# Tuning a nanobody against a DUF6624 domain-containing protein

The target was a DUF6624 domain-containing protein from Gammaproteobacteria.

Target sequence: MHQRNASRLKEIIRAHCWPGISLVGEEASKAAWLVAQHSVSEAGFMAECVHLLEEAVAKDDAEGWHLAFLQDRVRTLAGEPQYYGTQFDVDENGWPTPFPIKDPASVNERRAQLGLDSLEERLGQMTEQERKRRANSQHAS

Starting nanobody, numbered sequentially along the chain: QVQLQESGGGLVQAGGSLRLSCAVSGISITEADMYWYRQAPGKQRELVAIIFSDGDIDYADSAKGRFTISRDNTKNTVYLQMDNLKPEDTAVYYCNAEEDQVHYWGQGTQVTVSS

Predicted structure:
């Protein structure tokens, strides 16, 4: 089901620009974003998708958090500080910590502009997921 | 608690082969996207290959036709078979697991290809 849709979607993107919500509906537009998110071997294609997605978000025709996630993936894959703090590393004890963030004092303003919760709220969610993982490992039999 | 441990690196003549292993604990490799990266001295870390949680595979151009990523779910281990090695493949190779936008790294294994 899955990656033949990726090849088709690349053709659509190149022929028609970003498949926004108004053109293809919410589910298909999210599928387009997932294809871009998974194109990690094609840095140029991902960067092109960021640009197209920026235009769609500006028209309220795509989700702001799709842009935030894709932009940050492009940045972290390039070894550059991310803009929105959506990508996470782990510290020396295995707890989630964001990859470096550009101008971190203002990151929550940037997140809010794209409809994300605060960095602290997201980090708390990921920390709780890790706590549960460790607790489940101790209860496995 | 998530840990990745690479092995299989070493010194090899150009044209030779190596098989890298990445043993994973703390998560299931079928629930993560699994990456191989490499970093040569003075260069940026670069993607080599990826196997996604659903089993789909992609390769960087430098690896296509020469390298093969695979996994053994019963051993929770990911492999990189590297054939026809060239001096420019010399680097530290890193295994990475991504689960829910959180990245876990191994310590890396050195691969050195002599001419």
């Amino acid at each position: 089901m899955h990656q033949r849709n990726a090849s088709r979607l690349k053709e659509i993107i190149r022929a028609h620009c970003w498949p926004g919500i108004s053109l293809v509906g919410e589910e298909a537009s999210k599928a387009a974003w997932l294809v871009a998110q998974h194109s990690v071997s094609e840095a140029g294609f991902m960067a092109e998708c960021v640009h197209l997605l920026e235009e769609a978000v500006a028209k309220d025709d795509a989700e702001g958090w799709h842009l935030a996630f894709l932009q940050d993936r492009v940045r972290t894959l390039a070894g550059e500080p991310q803009y929105y703090g959506t990508q996470f590393d782990v510290d020396e004890n295995g707890w989630p910590t964001p990859f470096p963030i550009k101008d971190p004092a203002s990151v929550n303003e940037r997140r809010a502009q794209l409809g994300l919760d605060s960095l602290e709220e997201r980090l708390g969610q990921m920390t709780e997921q890790e706590r549960k993982r460790r607790a489940n490992s101790q209860h496995a039999s | 608690q998530v840990q990745l441990q690479e092995s299989g690196g070493g010194l090899v003549q150009a044209g030779g082969s190596l098989r890298l292993s990445c043993a994973v604990s703390g998560i299931s490799i079928t629930e993560a996207d699994m990456y191989w990266y490499r970093q040569a001295p003075g260069k940026q870390r670069e993607l080599v290959a990826i196997i996604f949680s659903d089993g789909d595979i992609d390769y960087a151009d430098s690896a296509k036709g020469r390298f093969t990523i695979s996994r053994d779910n019963t051993k929770n281990t990911v492999y990189l078979q590297m054939d026809n090695l060239k001096p420019e493949d010399t680097a530290v190779y890193y295994c990475n697991a991504e689960e829910d936008q959180v990245h876990y790294w191994g310590q890396g294994t050195q691969v050195t290809v002599s001419s």

All structures and outcomes here were computed, and none was measured.

## Step 1: E99D

E99D in the binder's CDR3 left predicted binding about as it was. Glutamate formed a salt bridge with target R133, and aspartate, one carbon shorter, did too. The pairing apparently tolerated either length of acid. The starting sequence remained the working design.

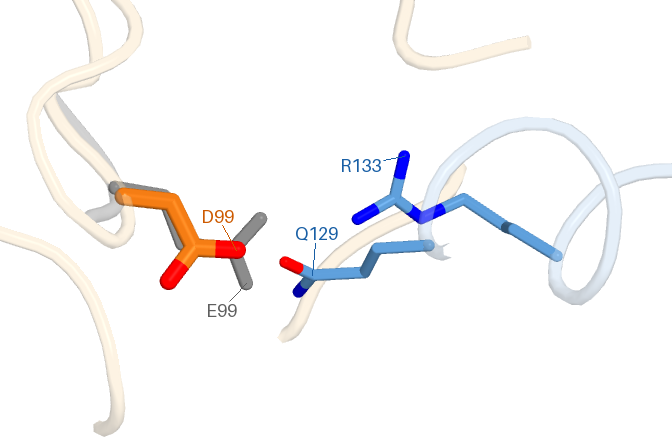
Binder swap E99D beside target Q129 and R133, with the old side chain gray, the new one orange and target residues blue. Here and below, any dashes link polar atoms that lie close in one sampled model; only those that persist from model to model count as bonds in the text.

## Step 2: Y104V

The CDR3 variant Y104V was predicted to be less able to bind. Both side chains rested against target V90, and binder F52 and D56 even gained contacts with target H2 and M1, respectively. A small valine probably covered less of the surface than the aromatic ring had. Tyrosine stayed.

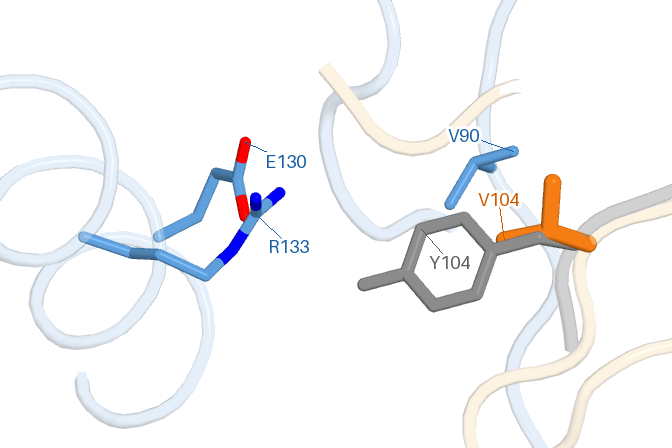
Binder swap Y104V with target V90, E130 and R133.

## Step 3: E98S and V102Y

The E98S and V102Y mutant, altered twice in CDR3, was expected to bind far less avidly than the working design. Binder E98 had formed a salt bridge with target R73, while V102 had nestled against target F88 and M126. The mutant could not be placed reliably, so its contacts were unknown. Lost charge, crowding by tyrosine or both could have been responsible. Neither swap was kept.

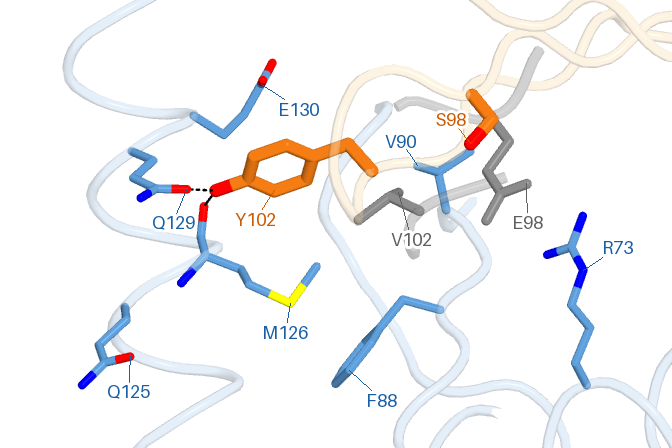
Binder swaps E98S and V102Y with target residues including R73, F88 and M126.

## Step 4: G26N

G26N in CDR1 made little difference to modelled binding. Glycine had only grazed target R133, whereas asparagine hydrogen-bonded to target S137. A peripheral hydrogen bond often earns little because it replaces bonds to water, which may have applied here. The swap was set aside.

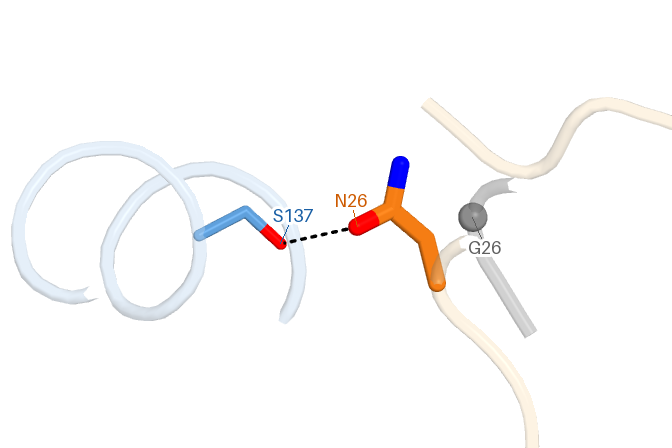
Binder swap G26N beside target S137.

## Step 5: D54E

The CDR2 variant D54E was predicted to be about as able to bind as the working design. Aspartate had brushed target H2, and the longer glutamate reached a hydrogen bond with target H38. The charge was preserved, and the added bond brought no evident benefit. D54 remained.

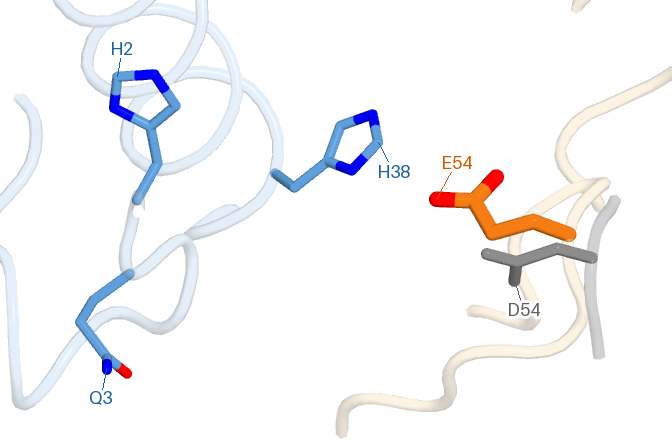
Binder swap D54E with target H2, Q3 and H38.

## Step 6: F52Y and D58H

The CDR2 mutant carrying F52Y and D58H was expected to bind much less avidly. Binder F52 had leaned on target H38, and D58 had hydrogen-bonded to target S41. No dependable binding arrangement emerged for the mutant. The added hydroxyl may have been hard to accommodate, or histidine may have been a poor substitute for the acid, but the effects could not be separated. Both swaps were dropped.

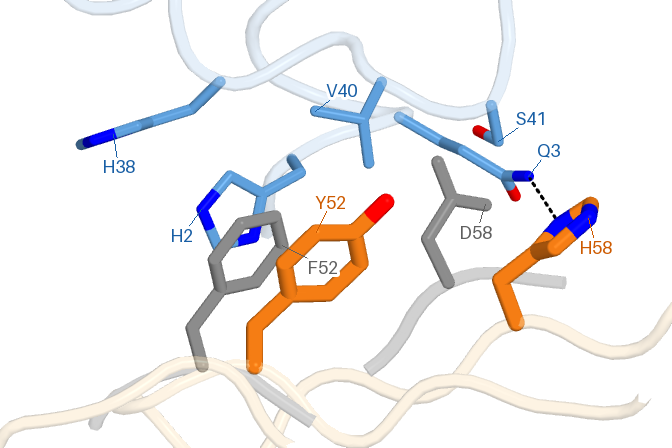
Binder swaps F52Y and D58H with target residues including H38, V40 and S41.

## Step 7: D58E

D58E in CDR2 strengthened predicted binding. Glutamate retained aspartate's hydrogen bond to target S41 and also lay against target V40. The extra methylene probably supplied nonpolar contact while leaving the carboxylate within reach of the serine. This variant became the working design.

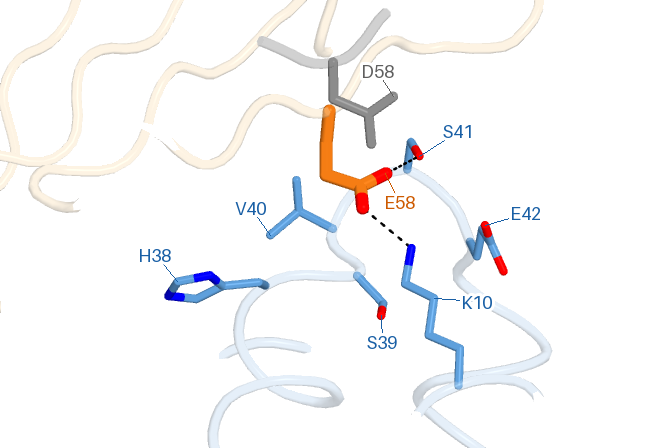
Binder swap D58E with target residues including V40, S41 and E42.

## Step 8: V102L

The CDR3 variant V102L was predicted to bind about as well as the working design. Valine touched target F88, P96 and M126, while leucine touched F88, V90 and P96. The larger side chain seemed to trade one hydrophobic neighbor for another, and the swap was not carried forward.

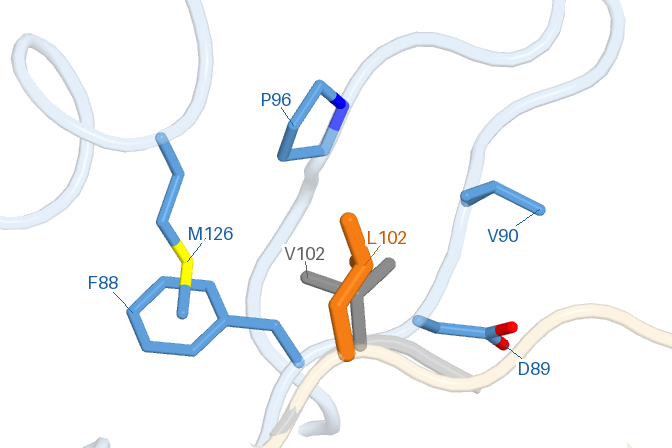
Binder swap V102L with target F88, D89, V90, P96 and M126.

## Step 9: D56N

The D56N mutant, in CDR2, was expected to bind far less avidly. Aspartate had made only slight contact with target H38, and asparagine settled against target H2 instead. That shift did not explain so large a loss. Since the side chains are nearly the same shape, the negative charge or its hydrogen-bonding pattern may have mattered. D56 stayed.

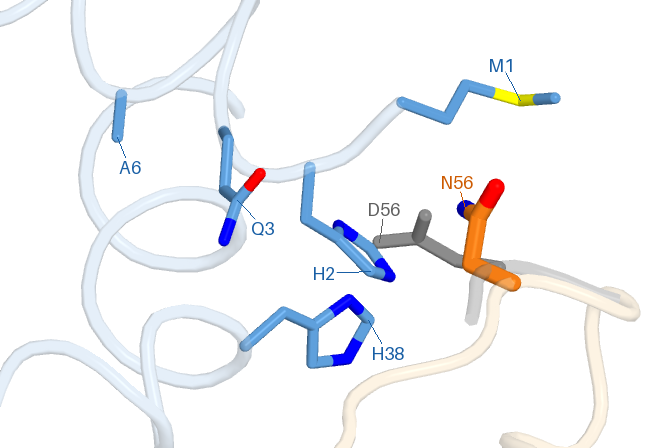
Binder swap D56N with target residues including H2 and H38.

## Step 10: D54V

D54V in CDR2 weakened predicted binding. In this working design, aspartate skimmed target H38. Valine had no consistent partner, although binder E58 gained close contact with target S41. Because glutamate had been tolerated, the position seemed to prefer an acidic or polar group to a branched hydrophobic one. The swap was discarded.

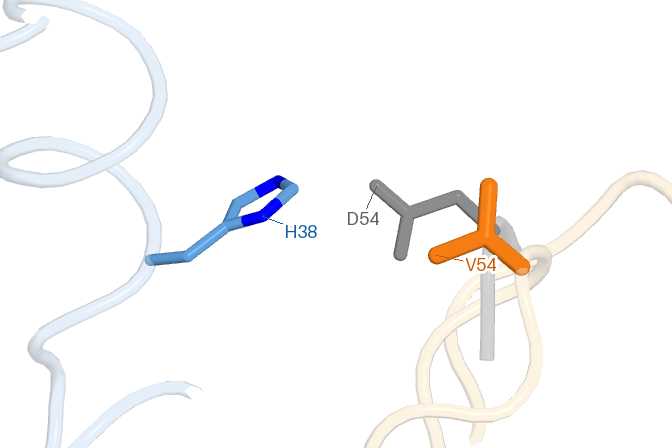
Binder swap D54V near target H38.

## Step 11: Y35G and Q101G

The variant with Y35G in CDR1 and Q101G in CDR3 was predicted to be better able to bind. Tyrosine had only grazed target R73, and its replacement made no persistent contact. Glycine at 101 gave up glutamine's contact with target F69 but kept the backbone-to-backbone hydrogen bond with target F88. Binder D100 also gained a backbone hydrogen bond to target R122.

Removing bulk may have let CDR3 settle more comfortably, though this step could not assign the gain to either swap. Both entered the working design.

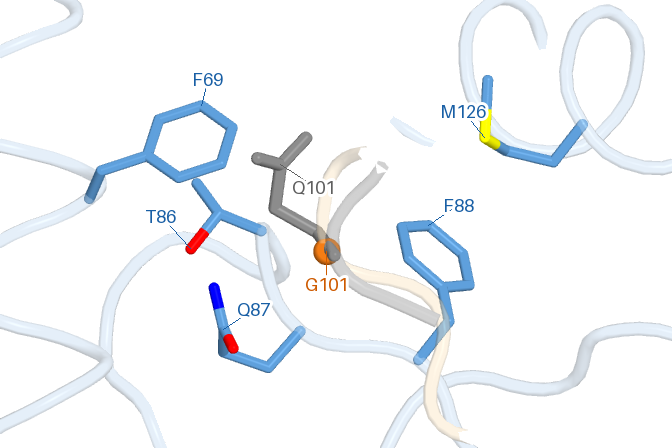
Binder swap Q101G with target residues including F69, Q87 and F88.

## Step 12: Y59H

The CDR2 mutant Y59H was expected to bind about as avidly as the working design. Either ring made only glancing contact with target S41, suggesting that the position contributed little directly. Binder L47 picked up contact with target L77 without apparent benefit. Y59 was retained.

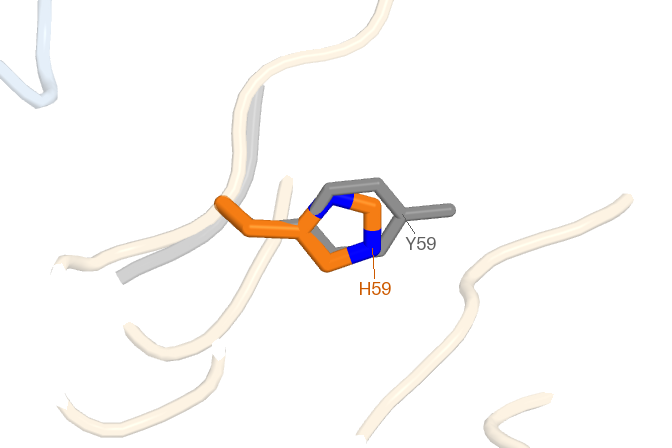
Binder swap Y59H, with no target residue close enough to be drawn.

## Step 13: F52L

F52L in CDR2 sharply weakened predicted binding. Phenylalanine had touched target H38 and V40, but leucine reached only H38. The damage spread: binder D33 lost its salt bridge with target R73, D56 its hydrogen bond to target H38, and E58 its contact with target V40. The flat ring probably helped hold this whole patch in register, so F52 stayed.

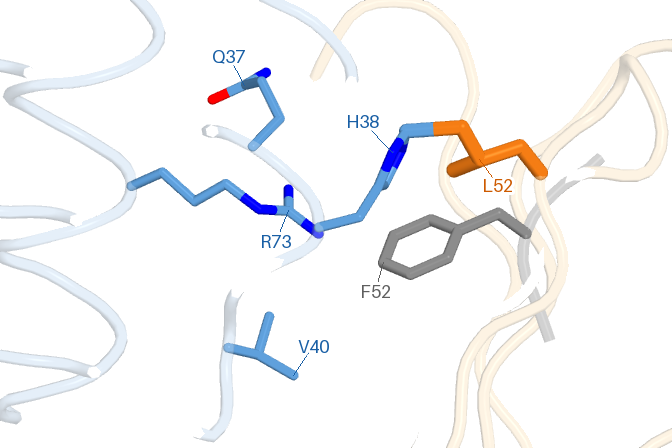
Binder swap F52L with target Q37, H38, V40 and R73.

## Step 14: V102L

The V102L variant, now built on the design containing G35 and G101, was predicted to be better able to bind. Here valine touched target F88 and M126, and leucine kept both while adding P96. Binder L47 also gained contact with target L77.

In step 8, leucine had merely exchanged neighbors. The intervening glycines may have changed how CDR3 sat, allowing the larger side chain to fill the site better. L102 joined the working design.

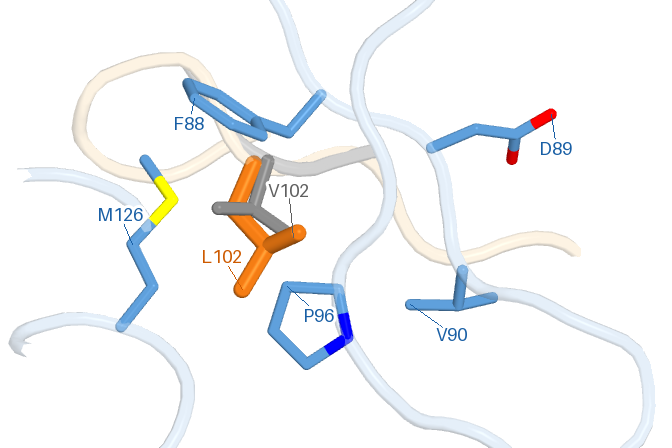
Binder swap V102L in the G35 and G101 background, with target F88, D89, V90, P96 and M126.

## Step 15: G101Q

The G101Q mutant, which restored the original CDR3 residue, was expected to bind less avidly than the working design. Glutamine kept the backbone hydrogen bond with target F88 and added contacts with target F69 and Q87, so lost contacts did not explain the result. Glycine may have allowed a more favorable backbone shape. The reversal supported G101 in this background, while Y35G remained untested alone. Glycine was kept.

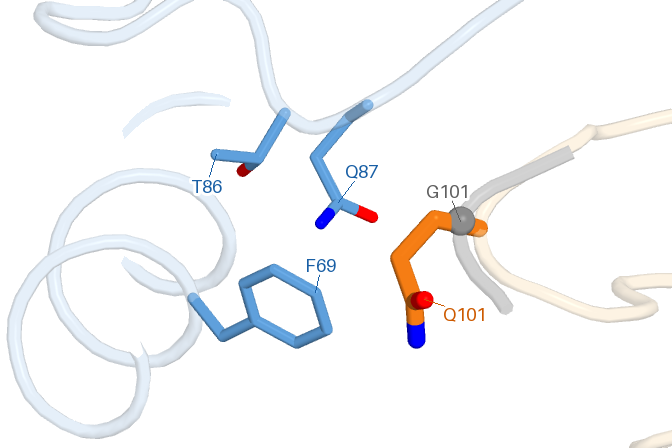
Binder swap G101Q with target F69, T86 and Q87.

## The final design

The best design came from step 14 and carried Y35G, D58E, Q101G and V102L. It was predicted to bind far better than the starting nanobody, with a confidently modelled interface.

Final sequence: QVQLQESGGGLVQAGGSLRLSCAVSGISITEADMGWYRQAPGKQRELVAIIFSDGDIEYADSAKGRFTISRDNTKNTVYLQMDNLKPEDTAVYYCNAEEDGLHYWGQGTQVTVSS

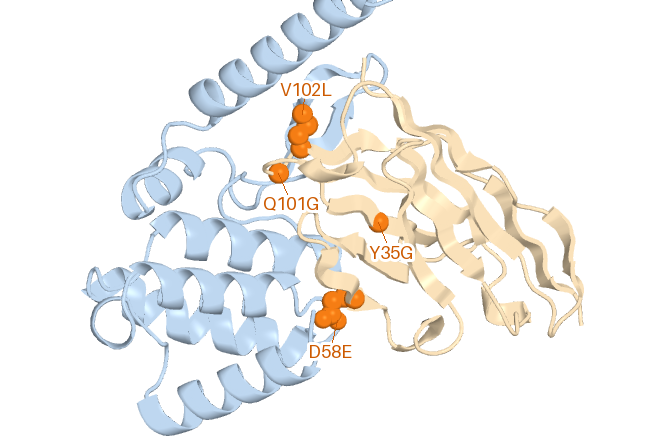
The final complex, with the target pale blue, the binder pale orange and side chains that differ from the start as orange spheres.

## What this target wants from a binder

The predictions favored a CDR3 whose backbone, at binder positions 101 and 103, paired with the target strand at F88. Glycine suited 101, and alongside G35 and G101, leucine best filled the hydrophobic site between target F88, P96 and M126 from position 102. Tyrosine suited 104, where it covered target V90 and, in the final model, hydrogen-bonded to target E130 and R133.

Around target H38, V40 and S41, the predictions favored phenylalanine at binder 52, aspartate at 56, glutamate at 58 and either acid at 54. Acids also met the target's arginines: binder D33 and E98 paired with R73, and either glutamate or aspartate at 99 paired with R133.

The predictions argued against leucine at binder 52, valine at 54 or 104, asparagine at 56 and glutamine at 101, as well as the pairs E98S with V102Y and F52Y with D58H. They favored hydrophobic fit and the existing acidic groups, while extra hydrogen bonds from binder 26 or 54 offered little.